The target is a two-component response regulator from Bordetella trematum.

Target sequence: MSPSLDVIFLAKGDAPHASRLECLHQLGFSVQRCHDLKTLYACQAARPSKLLVLSASGADIQLASWRMRAIAPDIGIVALLRHASSAARIRALQSGADICLPADTDGLELAAILHALLRRMEATRMLPQPAARAATGVAPKRDKACMPDLPQWRLHGSR

Starting binder sequence: HLSKEEEKRRKLKAQLKFDAFDLRMLMIFKREEFADQAREAAKRSPEAARRVRREARRVMRRSRRKLRRLRRAIAALS

The predicted pose of the binder on its target:
Amino acid sequence: MSPSLDVIFLAKGDAPHASRLECLHQLGFSVQRCHDLKTLYACQAARPSKLLVLSASGADIQLASWRMRAIAPDIGIVALLRHASSAARIRALQSGADICLPADTDGLELAAILHALLRRMEATRMLPQPAARAATGVAPKRDKACMPDLPQWRLHGSR
Amino acid sequence: HLSKEEEKRRKLKAQLKFDAFDLRMLMIFKREEFADQAREAAKRSPEAARRVRREARRVMRRSRRKLRRLRRAIAALS
């Protein structure tokens, strides 16, 4: 009997595809659905998941990604963006999302992306994980025009 | 030792403080989004950019009112 793959699905605001969640179930995912950030945090605390899907406004996705990356640094995060401009995608990724998709991505494509993300996360686990390896060798000269720095306390919570 | 009621008050106060912090962060992210939307709208016309900025001010005013209400509720539980 194969273990199921846990995923937390935040659906805030709009009605998502009901068939999308059914499709994930049929493909072996155990989906915990929530509709706000408080419930998201409680679900992760009670039953930690390796995967998170965010269907919400861009600002809500930024907040959820930022909080969840601090709480669970290794969690895989897929953002389903309603208005997926280049700027919106960049902000979601910089807040902690791993992948951005259109909000109407169907269940088969979403499942395939979740499996690919998990495979990559498992490959990263095979590499040494010292803090010195994480991006410390290069401090990019960044253009700050569009993206503010994240709050300082978040930087203390990662590891 | 604390009464059951005092324990519930302390938990509610902590919860409201967490919500207020999240609202502050959300307002930062919304401000960023509106700034990008205004820059994008300006490529189309100055009028389009003005409309985005007007909507942003309205949204931010509502959020500030909500944050003040949260802070008053926290103070009432002291």

All structures and binding changes here are computed predictions, not measurements.

Q: With the starting binder as the reference, does changing its aspartate 19 to methionine and aspartate 22 to glutamate improve predicted binding?

A: No, it is on a par, so the reference stays. In the binder's first helix, Met19 gives up the salt bridge to target Lys38. Glu22 keeps the bridge to target Arg67 and trades packing on Leu63 for a hydrogen bond to Tyr41 as the pose shifts. Losses and gains may cancel.

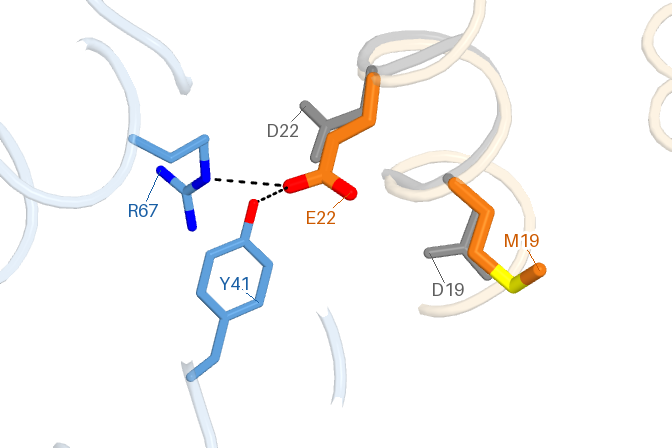
Aspartate 19 to methionine and aspartate 22 to glutamate near target Tyr41 and Arg67, with old side chains gray, new ones orange and target residues blue. These views use one predicted model apiece and draw its polar contacts as dashes; a bond that most other predictions lack is treated as absent in the text.

Q: Were the binder to carry glutamate 33 to phenylalanine, how would it fare?

A: Likely worse than the reference. Binder Glu33, also in the first helix, packs on target Gly58 and Ala59 and hydrogen-bonds to the Ala59 backbone. Phenylalanine's ring cannot make that bond, and in a shifted pose it only grazes target Gln62 and Arg91.

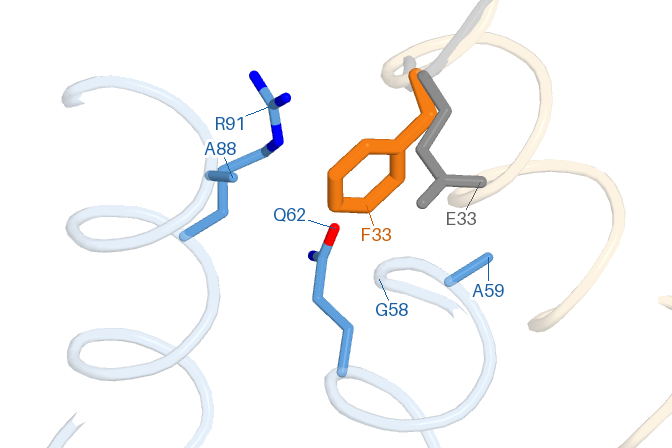
Glutamate 33 to phenylalanine, with target Gly58, Ala59, Gln62 and Arg91.

Q: Is it neutral for binding to change phenylalanine 18 to methionine, lysine 30 to leucine, glutamate 33 to asparagine and aspartate 36 to tyrosine?

A: No, it is predicted to be very detrimental, and no reliable pose emerges. The binder loses the acids that bond to target Ala59 and Arg91, a plausible cause, though the four changes cannot be separated.

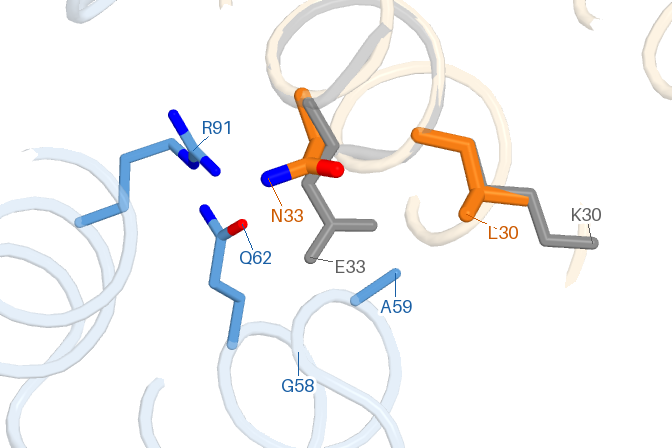
Glutamate 33 to asparagine and lysine 30 to leucine, with target Gly58, Ala59, Gln62 and Arg91.

Q: Quick check on glutamate 33 to alanine: gain, loss, or wash?

A: A predicted loss. The pose shifts, and binder Ala33 merely brushes target Arg91. Since small and large nonpolar side chains both fall short, the missing backbone hydrogen bond probably matters more than size.

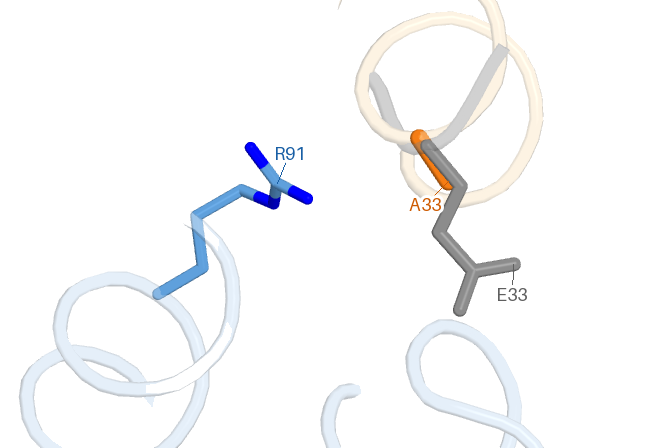
Glutamate 33 to alanine, with target Arg91.

Q: Does changing phenylalanine 18 to arginine and arginine 39 to isoleucine improve predicted binding?

A: No, it is about level. Binder Phe18 packs against target Tyr41 and Arg67, whereas Arg18 hardly reaches Arg67, so the ring seems dispensable. Binder position 39 has no lasting contact either way.

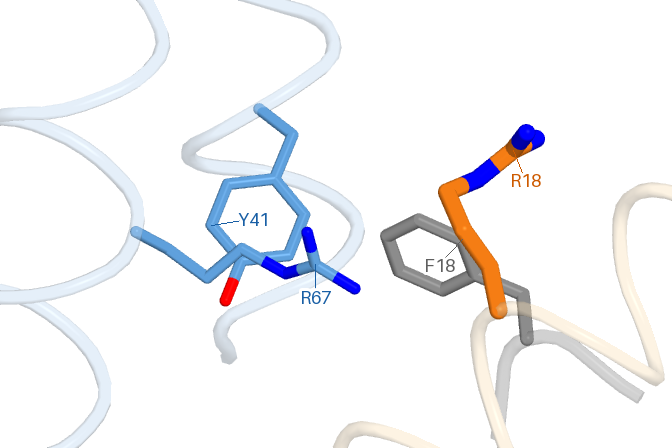
Phenylalanine 18 to arginine, with target Tyr41 and Arg67.

Q: How would the binder fare with phenylalanine 21 to tyrosine, glutamate 32 to aspartate, glutamate 33 to arginine and arginine 39 to glutamine?

A: Likely far worse than the reference, with no dependable pose. The changes put at risk binder Phe21's packing on target Trp66 and Arg67, and binder Glu32's hydrogen bond to Gln62. Reversing the charge at binder position 33 is a suspect, but is not isolated.

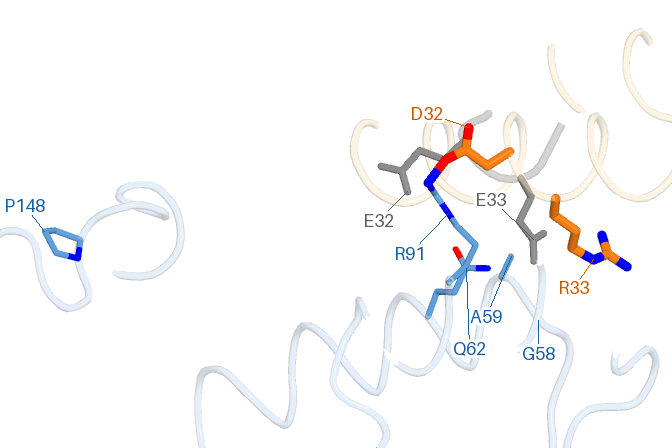
Glutamate 33 to arginine and glutamate 32 to aspartate, with target Gly58, Ala59, Gln62 and Arg91.

Q: Is phenylalanine 34 to tyrosine a neutral change?

A: No, it is predicted to be beneficial, and this design becomes the reference. Neither ring at this first-helix position touches the target steadily, so the contacts do not explain the gain.

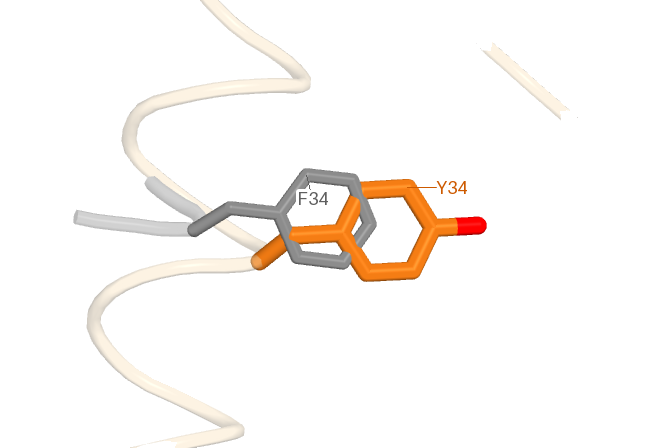
Phenylalanine 34 to tyrosine, with no target residue near enough to draw.

Q: Phenylalanine 18 to glutamate with glutamate 33 to threonine: gain, loss, or wash?

A: A large predicted loss. Binder Glu18 gains a salt bridge to target Arg67, but Thr33 bonds to target Gln62 in place of the Gly58 and Ala59 backbone that Glu33 holds in the reference. The pose shifts, bringing binder Arg39 near the like-charged target Arg91. The lost backbone bonds and this repulsion may both count.

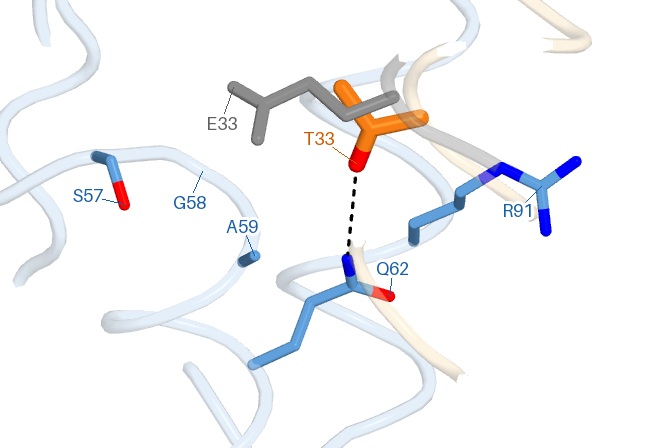
Glutamate 33 to threonine, with target Gly58, Ala59, Gln62 and Arg91.

Q: Does changing lysine 4 to proline and methionine 25 to leucine improve predicted binding?

A: No, it is on a par. Binder Met25 only skims target Leu63 in the reference, while Leu25 rests on both Leu63 and Trp66 in a shifted pose. Binder position 4 makes no stable contact before or after.

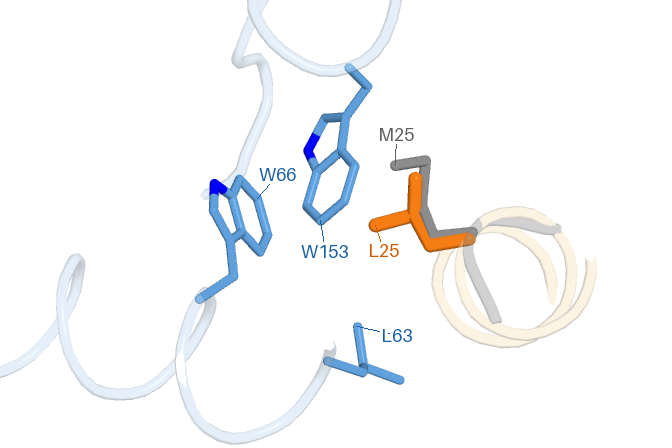
Methionine 25 to leucine, with target Leu63, Trp66 and Trp153.

Q: How would the binder fare with methionine 25 to leucine alone?

A: Likely on par with the reference, so it is not kept. Binder Leu25 again meets target Leu63 and Trp66. Leucine suits this hydrophobic patch, but the added packing brings no evident gain, and the previous step's proline was apparently not masking one.

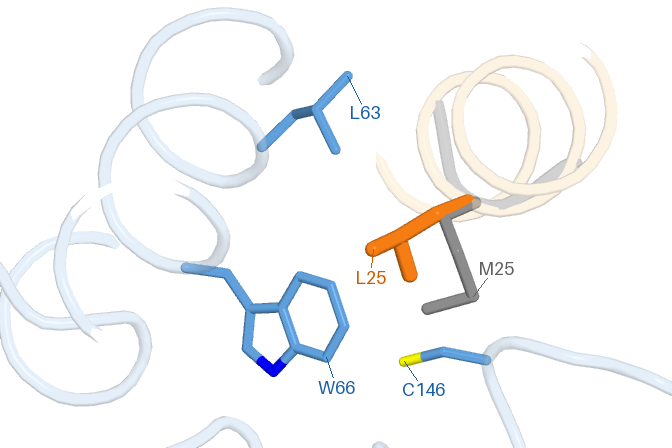
Methionine 25 to leucine, with target Leu63, Trp66 and Cys146.

Q: Is methionine 25 to leucine with glutamine 37 to arginine neutral?

A: No, it is predicted to help, and both changes enter the reference. Binder Arg37 lies against His83 in a target loop, where Gln37 had no steady partner. Binder Leu25 also reaches target Leu150, and binder Asp36 gains a hydrogen bond to Ser85. Since leucine alone is neutral, the long arginine probably makes the difference, perhaps together with it.

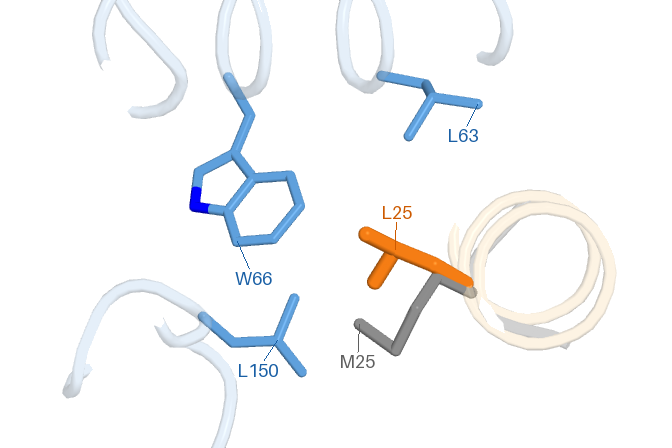
Methionine 25 to leucine, with target Leu63, Trp66 and Leu150.

Q: Leucine 25 to valine, leucine 26 to glutamine, lysine 30 to isoleucine and arginine 37 to alanine: gain, loss, or wash?

A: A large predicted loss, without a credible pose. In the reference, these four binder residues cover target Ala59, Asp60, Leu63, Trp66, His83 and Leu150. Shortening side chains and making position 26 polar probably strips away too much packing at once.

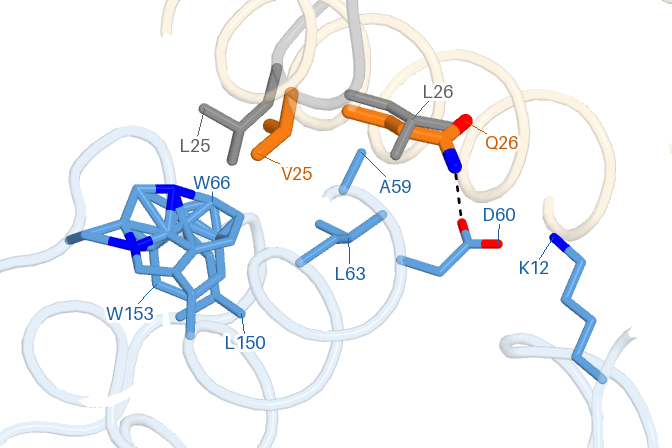
Leucine 25 to valine and leucine 26 to glutamine, with target Ala59, Asp60, Leu63 and Trp66.

Q: Does glutamate 40 to glutamine improve predicted binding?

A: No, it is level, and the reference stands. Both binder side chains rest on Ser85 in the target loop, suggesting that the charge is unnecessary. Binder Asp36 loses its packing on target Arg91 at no apparent cost.

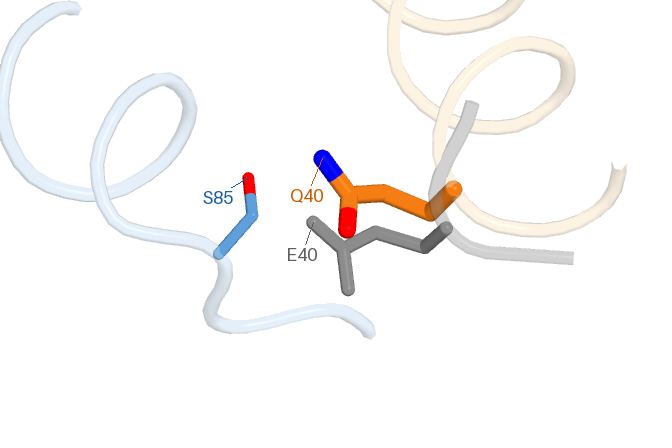
Glutamate 40 to glutamine, with target Ser85.

Q: How would the binder fare with isoleucine 28 to proline and leucine 77 to alanine?

A: Likely worse than the reference. Neither position, in the binder's first and second helices respectively, holds the target directly. Yet binder Leu25 loses target Leu150, and binder Phe29 and Glu32 lose Arg154. A proline amid the binding residues may distort the helix, though the alanine could also contribute.

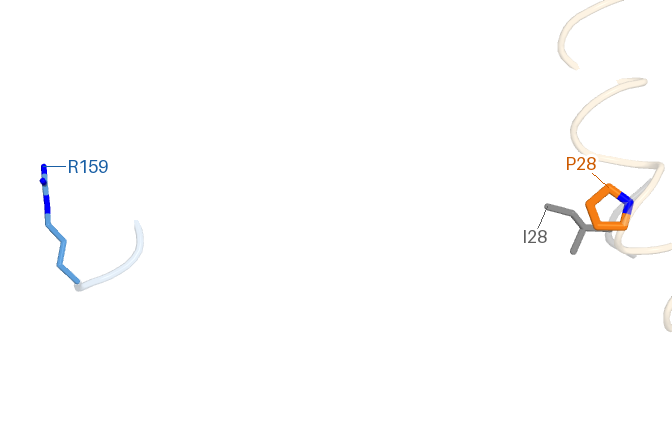
Isoleucine 28 to proline, with target Arg159.

Q: Is it neutral to change phenylalanine 18 to proline, phenylalanine 21 to glutamate, leucine 23 to threonine and glutamate 40 to glutamine?

A: No, the set is predicted to be beneficial and becomes the reference. Binder Pro18 gives up packing on target Arg67 and Met147, Glu21 only grazes Arg67, and Thr23 makes no lasting contact. Binder Gln40 stays on target Ser85, while Asp19 adds packing on Lys38. The glutamine is neutral alone, but no other change is isolated, and the contacts do not readily explain the gain.

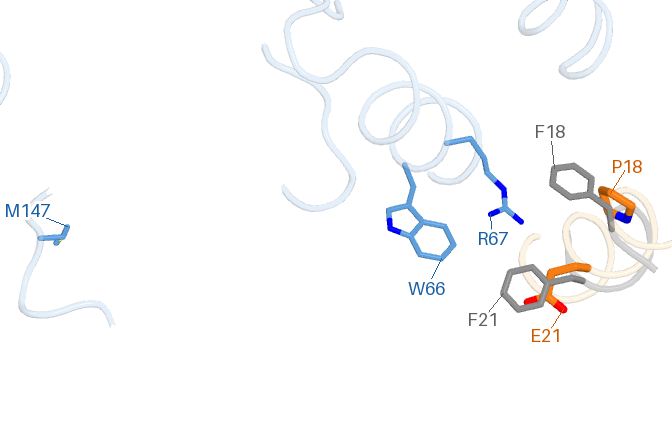
Phenylalanine 18 to proline and phenylalanine 21 to glutamate, with target Trp66, Arg67 and Met147.

Q: Leucine 25 to phenylalanine, glutamate 33 to glutamine, arginine 37 to lysine and glutamine 40 to isoleucine: gain, loss, or wash?

A: A large predicted loss. Binder Phe25 keeps target Trp66 but loses Leu63, and Gln33 bonds to the Ala59 backbone but not Gly58. Binder Lys37 leaves target His83, and Ile40 scarcely meets Ser85. These losses seem to outweigh a new salt bridge from binder Glu21 to target Arg67.

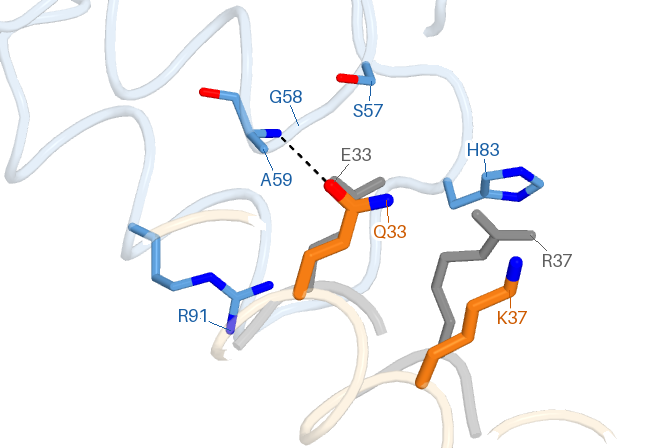
Glutamate 33 to glutamine and arginine 37 to lysine, with target Gly58, Ala59 and His83.

Q: Does changing glutamate 21 to aspartate and aspartate 22 to histidine improve predicted binding?

A: No, it declines. Binder Asp22 hydrogen-bonds to target Tyr41 and pairs with Arg67, whereas His22 only packs on Leu37 and Leu63. Binder Asp21 takes over the Arg67 salt bridge, but apparently cannot replace an acid that serves both partners.

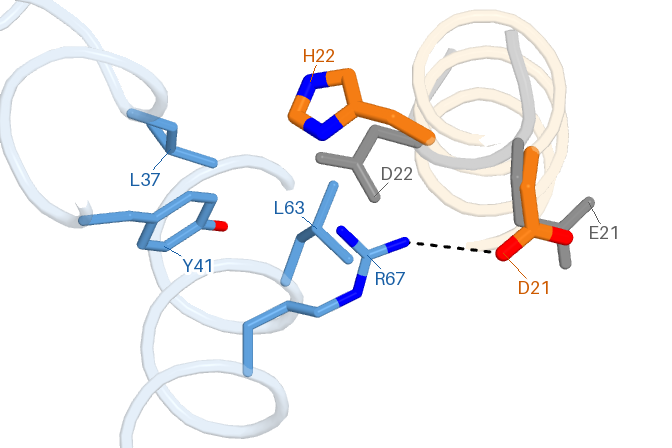
Aspartate 22 to histidine and glutamate 21 to aspartate, with target Leu37, Tyr41, Leu63 and Arg67.

Q: How would the binder fare with aspartate 22 to glutamate and glutamate 33 to lysine?

A: Likely far worse than the reference, with no trustworthy pose. Binder Glu22 was tolerated in the first step, so suspicion falls on Lys33. Target Gly58 and Ala59 begin a helix, where exposed backbone NH groups generally suit an acid and offer lysine little.

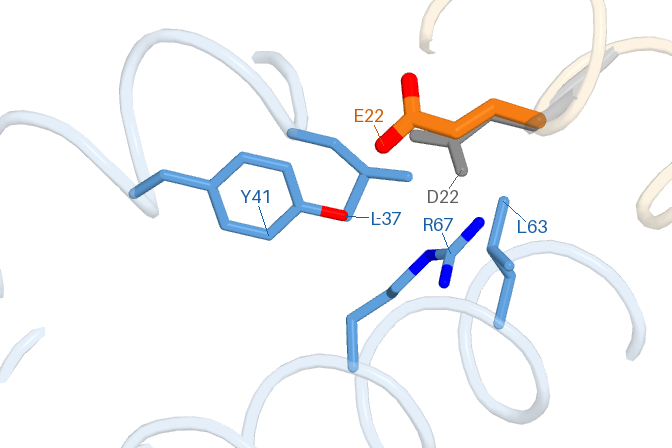
Aspartate 22 to glutamate, with target Leu37, Tyr41, Leu63 and Arg67.

Q: Is leucine 25 to methionine with arginine 37 to glutamine neutral?

A: No, it is predicted to be detrimental. Binder Met25 retains target Trp66 but loses Leu63, and Gln37 makes only glancing contact with His83. Undoing the pair supports its earlier benefit.

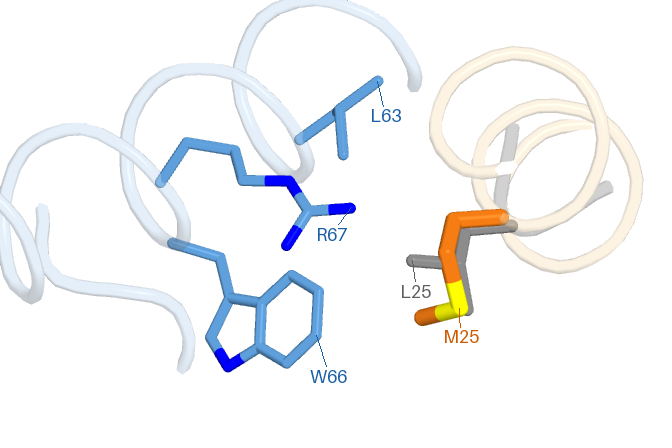
Leucine 25 to methionine, with target Leu63, Trp66 and Arg67.

The best design is the reference from step 15, predicted to bind far better than the start, with a confidently modelled interface. Its new residues are Pro18, Glu21, Thr23, Leu25, Tyr34, Arg37 and Gln40.

Final binder sequence: HLSKEEEKRRKLKAQLKPDAEDTRLLMIFKREEYADRARQAAKRSPEAARRVRREARRVMRRSRRKLRRLRRAIAALS

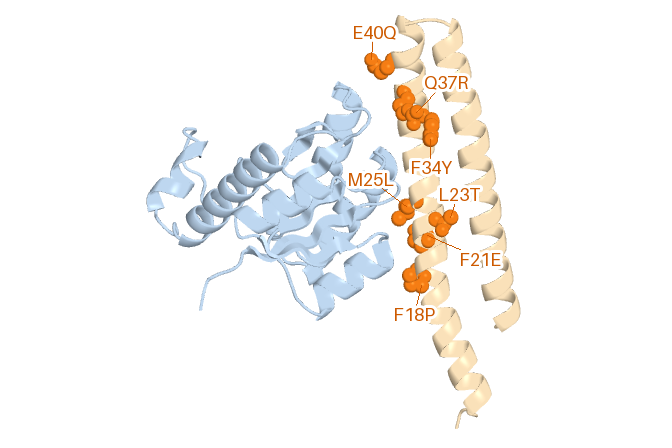
The final complex, with the target pale blue, the binder pale orange and side chains that differ from the start as orange spheres.

The predictions favor a binder helix with a hydrophobic middle and polar contacts on either side. Binder Leu25, Leu26 and Phe29 together cover target Ala59, Leu63 and Trp66. On one side, an acid at binder position 22 meets target Tyr41 and Arg67, while Asp19 pairs with Lys38 but seems less essential. On the other, binder Glu33 bonds to the backbone of target Gly58 and Ala59, Asp36 meets Ser85 and Arg91, and Arg37 lies on His83. Tyrosine is favored at binder position 34 for reasons unclear, while the rings at 18 and 21 are dispensable.

Above all, the predictions argue against replacing binder Glu33, since every variant lacking it fares worse. From combined changes, they also caution against removing the acid at 22, shrinking the hydrophobic middle or making it polar, shortening Arg37, and placing proline at 28.